Researcher: The target is a LexA repressor DNA-binding domain-containing protein from Cyanophyceae.

Its sequence: MIIEFLKGDAPNFESCTRCQAETYEVVRGMLQERKRVKTSEILARLNLKSTAPYYSRLTHLQEKGYLRWGKAPTQATA

The starting antibody Fv, numbered sequentially along its heavy (H:) and light (L:) chains: VH: QVQLVQSGAEVKKPGSSVKVSCKASGGTFSTYLVSWVRQAPGQGLEWMGSIRLRYGNTNYAQKFQGRVTITADESTSTAYMELSSLRSEDTAVYYCAREPLSGSEHWGQGTLVTVSS VL: DIQMTQSPSSVSASVGDRVTITCRASQGIYEVLNWYQQKPGKAPKLLIYAADDLQSGVPSRFSGSGSGTDFTLTISSLQPEDFATYYCQQEYDGSTFGQGTKVEIK

Predicted complex (target, then binder):
């Protein structure tokens, strides 16, 4: 999983649901403190039991210009 | 540097309540999870609950559900833990800890709460 | 709540010994498990997070392993400063600490 944050600390989340805003800030904070963070750790911190809602939040954040994300490491695909 | 500073020691009577504060300084703390952990004399660590400061969402250990209330004031970067209906077995050191990741990385100095008649 | 069971409850060991402490969860927690060291009168110190990741500043003689329900903390060569009580903590669903393992001088 590669995540590129397109906004900085504490951006304006007016266009985001509360869950989307929380997801942006939690994941960004975790990756700022450690270079590798396992998906299971992120799910636990967000109180999620599966990846579907997490990926949905990442997709919505990407659509709104907050981040870009994709599977790593394929040089042929995004 | 992140620092967590807790309020001072308290002596309480059975049946009363105590409210312990935990002020964070020296870092980004609005998105972090703050946990409350206690330790009775000679005993192990006991997780009580947590709050995410910016969003106010809480999670409580089943044992303390109904007796503990954890709150936060983002503007002062302070978390609070209030424990009601105190009993002698609630005598313990109460810690706050900031958890940006799995595991508590920064701990407060601890607050001794003594419950005695 | 998820229960965490540590074994042994105490270890009597000498400097240079290899010490192994285990922790078992009452249900699967993936790798969302931490290890702490605590000395009397002090707050706990994080050693290992995510089952096997060493916290910054922690000596490499400490290592963690496991996933699912069974986890191990290993001290490869015990040093005088390692005599302390050790706790595991799950953070998969709320949080729960193990009962602790006291490592003391033989």
């Amino acid at each position: 999983m590669i995540i590129e944050f397109l906004k900085g600390d504490a951006p304006n989340f007016e266009s985001c649901t509360r869950c989307q805003a929380e997801t942006y800030e939690v994941v960004r904070g975790m990756l700022q403190e450690r270079k590798r963070v396992k998906t299971s750790e992120i799910l636990a911190r967000l109180n999620l039991k599966s990846t579907a809602p997490y990926y949905s939040r990442l997709t919505h954040l990407q659509e709104k210009g907050y981040l870009r994300w994709g599977k790593a490491p394929t040089q042929a695909t995004a | 540097q992140v620092q967590l500073v807790q309020s001072g020691a308290e002596v309480k009577k059975p049946g009363s309540s105590v409210k312990v504060s935990c002020k964070a300084s020296g870092g980004t703390f609005s998105t972090y999870l703050v946990s409350w952990v206690r330790q009775a004399p000679g005993q192990g660590l006991e997780w009580m609950g947590s709050i995410r400061l910016r969003y106010g969402n809480t999670n409580y250990a089943q044992k303390f559900q109904g007796r503990v209330t954890i709150t936060a004031d983002e503007s002062t970067s302070t978390a609070y833990m209030e424990l009601s209906s105190l009993r002698s077995e609630d005598t313990a050191v109460y810690y706050c800890a900031r958890e940006p990741l799995s595991g508590s990385e920064h701990w407060g100095q601890g607050t001794l709460v003594t419950v005695s008649s | 709540d998820i229960q965490m069971t540590q074994s042994p409850s105490s270890v009597s060991a000498s400097v240079g010994d290899r010490v192994t402490i285990t922790c078992r969860a009452s249900q699967g927690i993936y790798e969302v498990l931490n290890w702490y060291q605590q000395k009397p009168g002090k707050a706990p110190k994080l050693l290992i997070y995510a089952a096997d990741d060493l916290q910054s500043g922690v000596p490499s003689r400490f290592s963690g392993s496991g996933s699912g329900t069974d986890f191990t903390l290993t001290i490869s060569s015990l040093q005088p400063e390692d005599f302390a009580t050790y706790y595991c903590q799950q953070e998969y669903d709320g949080s729960t600490f193990g009962q602790g393992t006291k490592v003391e001088i033989k």

Modeller: All structures and outcomes here are computed predictions, not experimental results.

Researcher: Is complex formation favoured or disfavoured by L:Y92W?

Modeller: Favoured, by prediction. In CDR-L3, L:Tyr92 only grazes target Ala44 and Lys49, whereas tryptophan rests against both and also against Ser40 and Leu43. The larger ring probably covers surface that tyrosine cannot reach. Although H:Pro100 loses a backbone hydrogen bond to target Arg45, this design becomes the parent, the one the next step builds on.

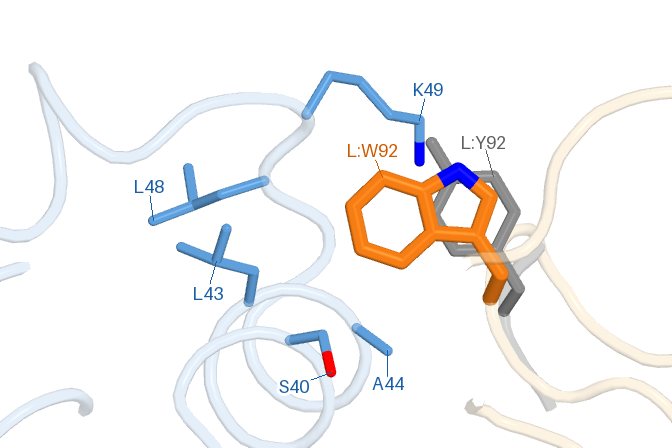
L:Y92W, with the old side chain gray, the new one orange, and target Ser40, Leu43, Ala44, Leu48 and Lys49 blue. Throughout, dashed lines are the polar contacts of just the one model drawn; the text follows the consensus of the predictions, so the two can differ.

Researcher: Does H:R52Y make a stronger binder, a weaker one, or no change?

Modeller: A weaker predicted binder. In CDR-H2, H:Arg52 touches target Glu22, Val26 and Arg45, forming a salt bridge with Glu22 and a hydrogen bond to the Arg45 backbone. Tyrosine keeps only the Val26 contact. Losing those interactions seems to cost more than is gained by removing a positive charge beside target Arg45. The parent stays.

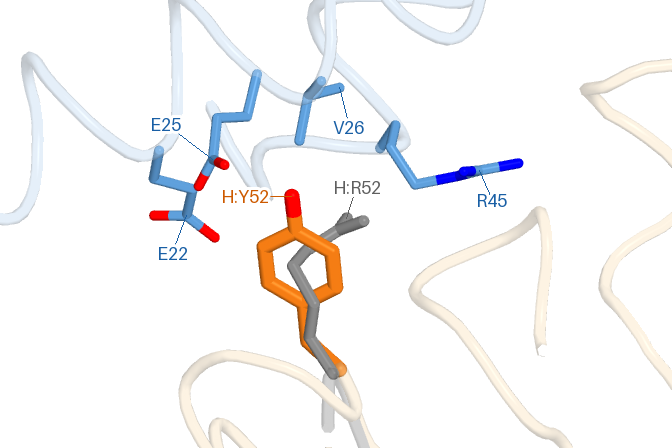
H:R52Y beside target Glu22, Glu25, Val26 and Arg45.

Researcher: Characterise the binding outcome of H:N57Y + L:W92I.

Modeller: Predicted binding is severely impaired. In the parent, H:Asn57 hydrogen-bonds to target Glu22 and L:Trp92 covers the patch around target Ala44. The mutant cannot be placed reliably, so its contacts are unknown. Losing the broad ring plausibly hurts, but either mutation could be responsible, and neither is kept.

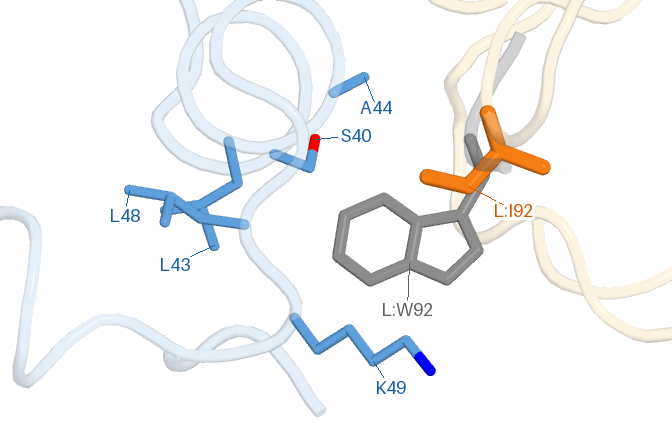
L:W92I with target Ser40, Leu43, Ala44 and Lys49.

Researcher: What's the likely effect of H:L101I?

Modeller: Likely no real change in predicted binding. Isoleucine at this CDR-H3 position preserves leucine's contacts with target Met30 and Arg34 and its backbone hydrogen bond to Arg45, losing only the contact with Glu33. The two isomers appear to do much the same job, and the parent keeps leucine.

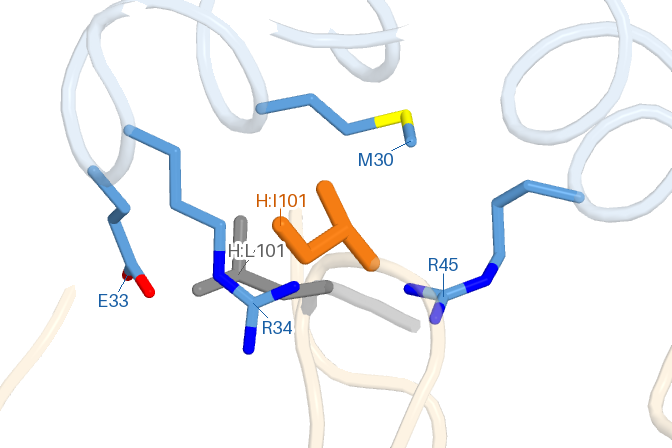
H:L101I among target Met30, Glu33, Arg34 and Arg45.

Researcher: Does H:R54K + L:D93I favour or disfavour the complex?

Modeller: Neither; modelled formation is about the same. H:Lys54 retains arginine's salt bridge to target Glu25, with less packing. L:Ile93 replaces aspartate's salt bridge to target Lys49 with packing against that residue. Each position still engages its partner, which may explain the tolerance. The parent is unchanged.

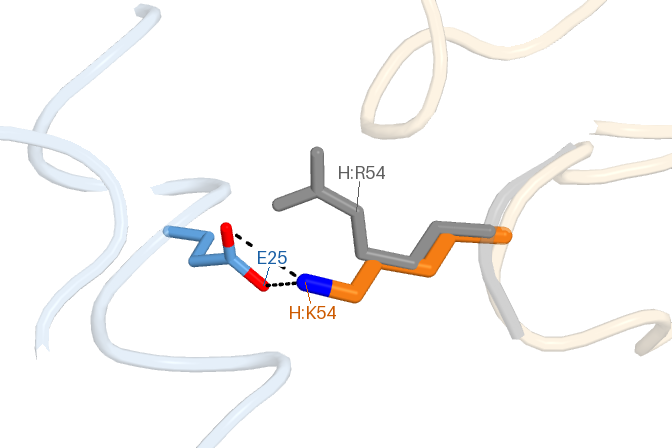
H:R54K next to target Glu25.

Researcher: Sort H:Y55H + L:D93W: stronger binder, weaker binder, or no change.

Modeller: A much weaker binder is predicted. H:Tyr55 lies against target Arg18, Ala21 and Glu22, hydrogen-bonding to all three and to Glu25, while L:Asp93 pairs with target Lys49. The mutant has no trustworthy bound arrangement. Histidine may be too short for tyrosine's network, or a second tryptophan may crowd CDR-L3. Both mutations are dropped.

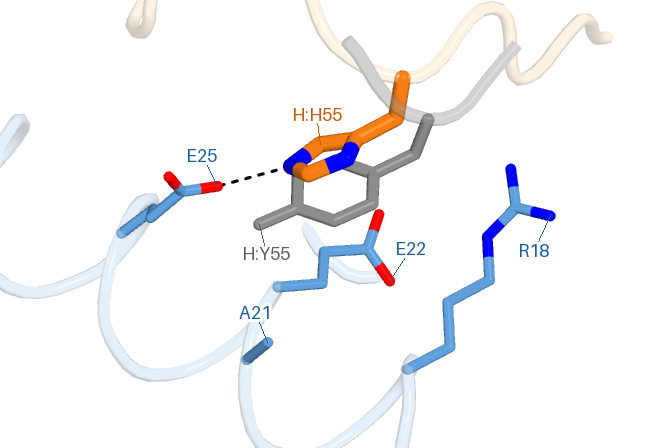
H:Y55H with target Arg18, Ala21, Glu22 and Glu25.

Researcher: How would you characterise binding after L:V32S?

Modeller: Impaired, according to the prediction. L:Val32 in CDR-L1 sits against target Ser40, and the serine variant's placement is too uncertain to read contacts from. A smaller, polar side chain may fill that space poorly. Valine stays.

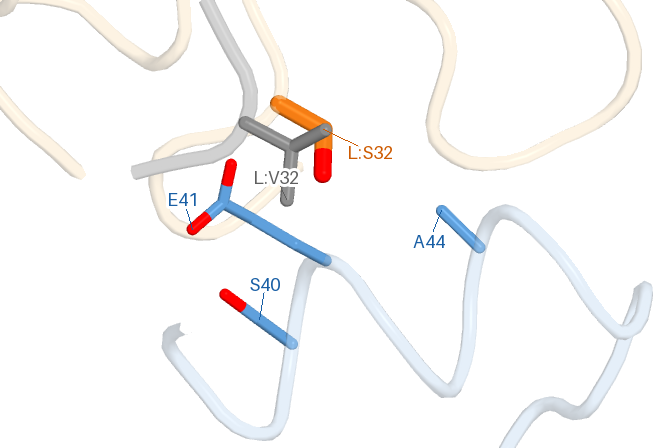
L:V32S near target Ser40, Glu41 and Ala44.

Researcher: What should we expect from L:W92Y + L:D93S?

Modeller: A large predicted loss in binding. This step removes the tryptophan covering target Ser40, Leu43, Ala44 and Lys49 together with the aspartate that pairs with Lys49, and no dependable pose emerges. The first step already favours tryptophan over tyrosine, but the larger gap here suggests that serine, or the combination, adds a cost. The parent stands.

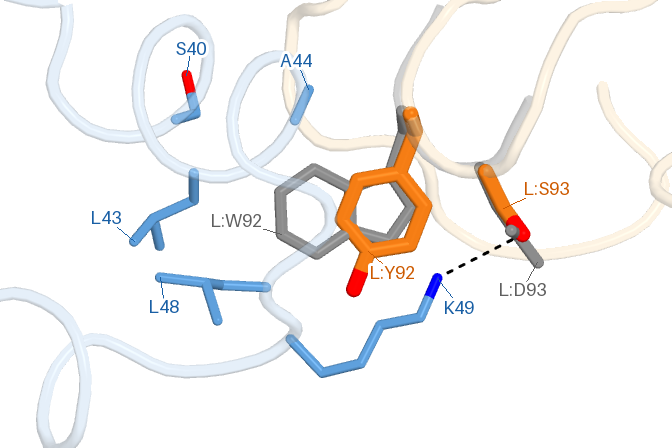
L:W92Y + L:D93S beside target Ser40, Leu43, Ala44 and Lys49.

Researcher: Is complex formation favoured or disfavoured by L:D53Y?

Modeller: Favoured in the model. L:Asp53 in CDR-L2 has no lasting contact, while tyrosine lies along the target loop of Arg36, Val37 and Lys38. Nearby, L:Tyr49 gains a hydrogen bond to the target's Arg36 backbone and L:Ala50 meets its Lys38. H:Pro100 also recovers its bond to target Arg45.

Engaging this loop apparently outweighs three losses: the hydrogen bonds from H:Tyr55 to target Ala21 and from H:Asn57 to target Glu22, and the L:Asp93 salt bridge. This becomes the parent.

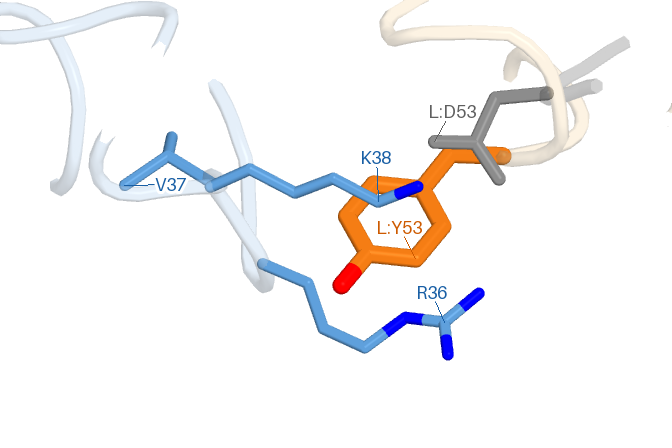
L:D53Y with target Arg36, Val37 and Lys38.

Researcher: Where does H:L101V + L:Y30L fall: stronger, weaker, or no change?

Modeller: Stronger, as computed. H:Val101 keeps leucine's contacts with target Met30, Arg34 and Val37 and the backbone bond to Arg45, but no longer reaches Glu41, which L:Tyr49 now touches. L:Leu30 meets target Ser40 as tyrosine does. H:Arg52 also ceases to sit close to the like charge of target Arg45. Small adjustments in fit may explain the gain, though neither mutation can be credited alone. Both enter the parent.

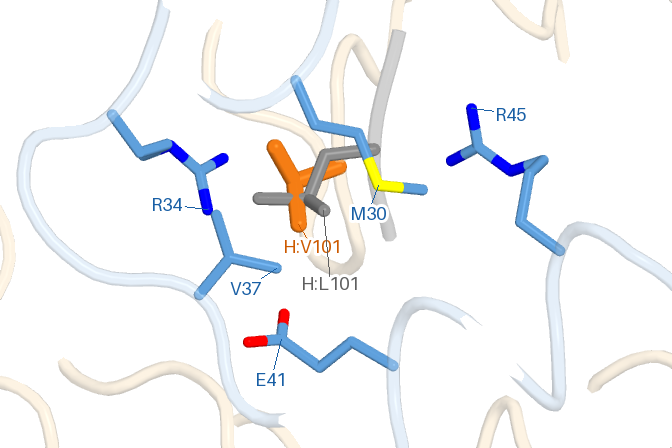
H:L101V among target Met30, Arg34, Val37, Glu41 and Arg45.

Researcher: Characterise the outcome of H:V101I + L:Y49W.

Modeller: Impaired binding is predicted. At the framework position, L:Trp49 still touches target Arg34 and Glu41 but lacks tyrosine's hydrogen bond to the Arg36 backbone. H:Ile101 keeps valine's contacts except target Val37, which L:Tyr53 also loses, and H:Gly103 loses a backbone bond to target Arg34. Together the mutations seem to loosen the hold on that loop, and neither is carried forward.

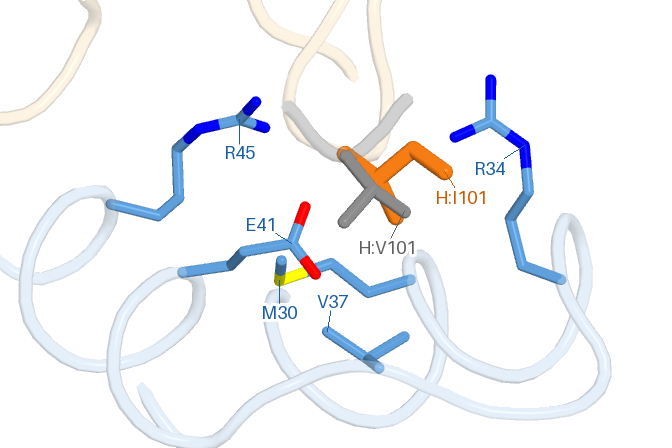
H:V101I with target Met30, Arg34, Val37, Glu41 and Arg45.

Researcher: What's the likely effect of H:L53P?

Modeller: No real change is expected. Neither residue contacts the target consistently. Elsewhere, H:Tyr32 gains contact with target Gly29 and H:Arg52 with target Val26, but that arginine again approaches target Arg45. These effects may cancel, and the parent stays as it is.

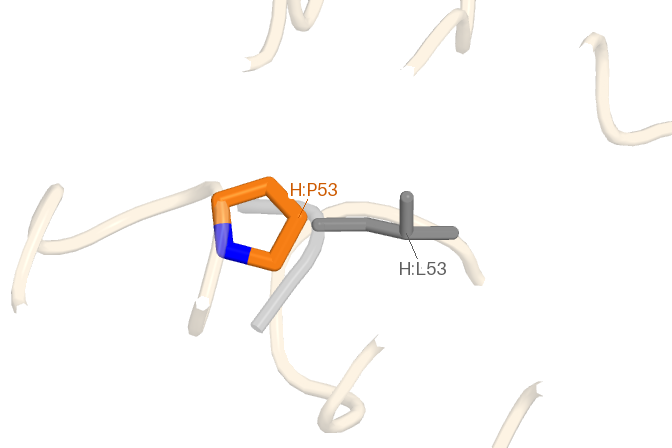
H:L53P, with no target residue near enough to draw.

Researcher: Does H:N57S favour or disfavour the complex?

Modeller: Neither, by prediction. H:Asn57 has already lost its bond to target Glu22 in this parent, and serine finds no partner either. H:Thr31 loses contact with target Glu25 at little apparent cost. Asparagine is retained.

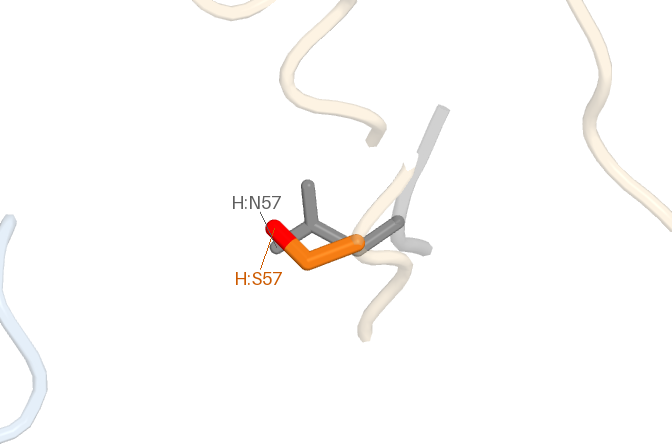
H:N57S, with no target residue within drawing range.

Researcher: Sort H:L53P + H:S104G: stronger, weaker, or no change.

Modeller: A stronger predicted binder, and the new parent. Neither position has a stable target contact before or after. The changes seen with proline alone recur, while H:Arg52, H:Glu99 and H:Pro100 lose hydrogen bonds with target Arg45, so the contacts do not explain the gain. Since proline alone is neutral, glycine seems to matter, by itself or with proline, perhaps by letting CDR-H3 adopt a different backbone shape.

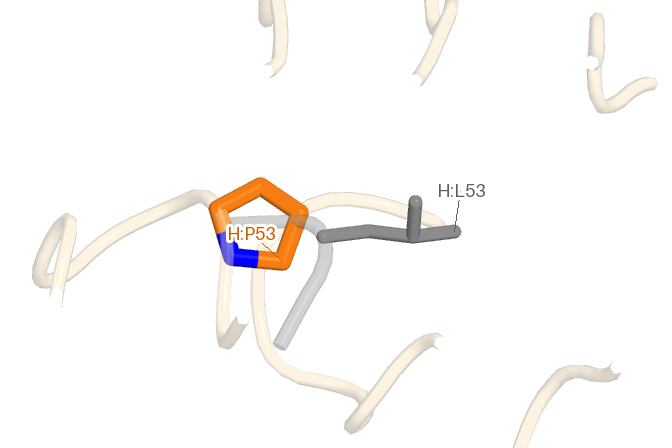
The H:L53P site, with no target residue close enough to show.

Researcher: How would you characterise H:R98S + L:Y53I?

Modeller: Modelled binding is impaired. H:Ser98 offers nothing in place of arginine's salt bridge to target Glu33. L:Ile53 reaches target Arg36 and Lys38 but, unlike tyrosine, misses Val37. H:Tyr32 and L:Val32 lose contact with target Gly29 and Glu41 respectively, although H:Arg54 gains packing against target Glu25. Either mutation could account for the decline, and both are left behind.

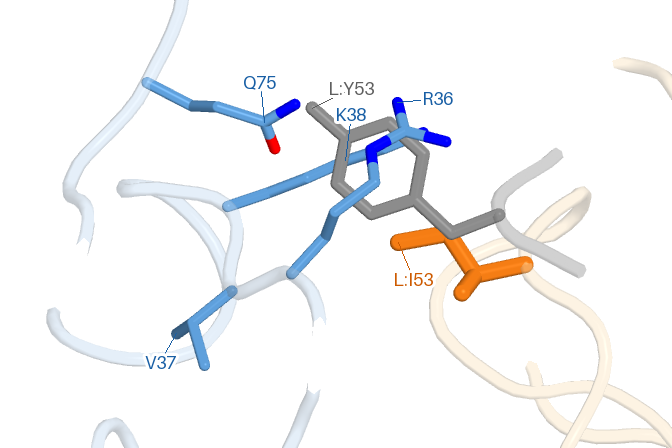
L:Y53I beside target Arg36, Val37, Lys38 and Gln75.

Researcher: What is H:Y32F likely to do?

Modeller: Likely little to predicted binding. Both rings rest against target Gly29, suggesting that the hydroxyl contributes little at this CDR-H1 position. The parent keeps tyrosine.

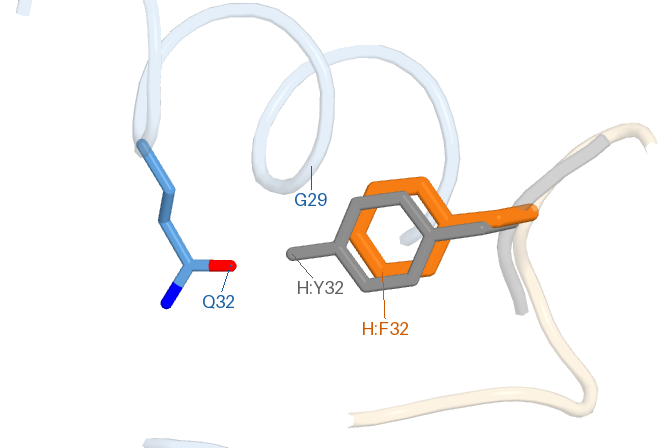
H:Y32F near target Gly29 and Gln32.

Researcher: Is complex formation favoured or disfavoured by H:Y55E + L:E31A?

Modeller: Strongly disfavoured in the prediction. H:Tyr55 hydrogen-bonds with target Arg18, Glu22 and Glu25, while L:Glu31 touches target Lys38 and hydrogen-bonds to Ser40. Neither replacement holds a contact. The pose shifts, and packing against target Val26 and Gly29 disappears too. H:Glu55 may be repelled by the two target glutamates, though this step cannot separate the mutations. The parent stands.

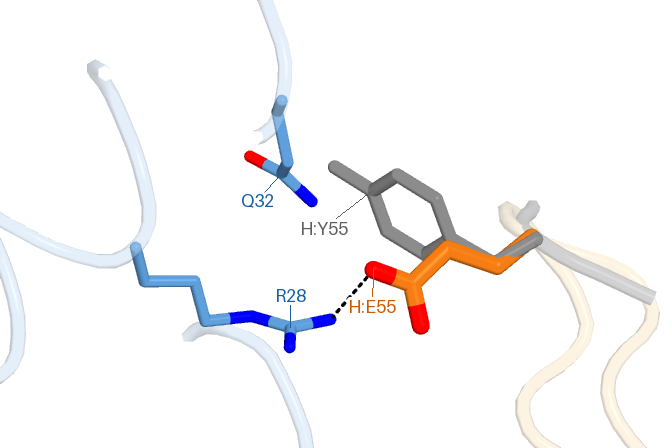
H:Y55E, with the old binder laid onto the new pose, near target Arg28 and Gln32.

Researcher: Which design comes out best overall?

Modeller: The current parent, carrying H:L53P + H:L101V + H:S104G + L:Y30L + L:D53Y + L:Y92W. It is predicted to bind far better than the start, with moderate confidence in its interface.

Its sequence: VH: QVQLVQSGAEVKKPGSSVKVSCKASGGTFSTYLVSWVRQAPGQGLEWMGSIRPRYGNTNYAQKFQGRVTITADESTSTAYMELSSLRSEDTAVYYCAREPVSGGEHWGQGTLVTVSS VL: DIQMTQSPSSVSASVGDRVTITCRASQGILEVLNWYQQKPGKAPKLLIYAADYLQSGVPSRFSGSGSGTDFTLTISSLQPEDFATYYCQQEWDGSTFGQGTKVEIK

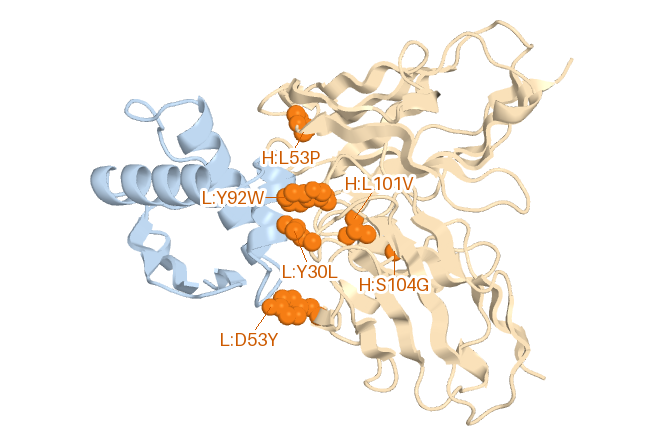
The whole final complex, with the target pale blue, the binder pale orange and side chains that differ from the start as orange spheres.

Researcher: What does this target want from a binder?

Modeller: The predictions favour large aromatics at two light-chain positions, each supported by a single mutation: L:Trp92 by target Ala44, and L:Tyr53 along the target loop from Arg36 to Lys38. They also favour keeping the hydrogen-bonding tyrosines, L:Tyr49 at that loop and H:Tyr55 at the target helix bearing Arg18, Glu22 and Glu25, though that evidence comes from paired mutations.

Complementary charges run across the final model. H:Arg54 and H:Arg98 pair with target Glu25 and Glu33, L:Asp52 with target Lys38, and H:Glu99 and L:Glu91 with target Arg45. Aliphatic side chains suit H:101 and L:32, and glycine at H:104 is favoured alongside H:Pro53 without touching the target.

The predictions argue against tyrosine at H:52, serine at L:32 and smaller residues at L:92, and both pairs that replace H:Tyr55 fare very poorly. Conservative swaps that preserve the main contacts, such as H:L101I or H:Y32F, are tolerated but bring no expected gain.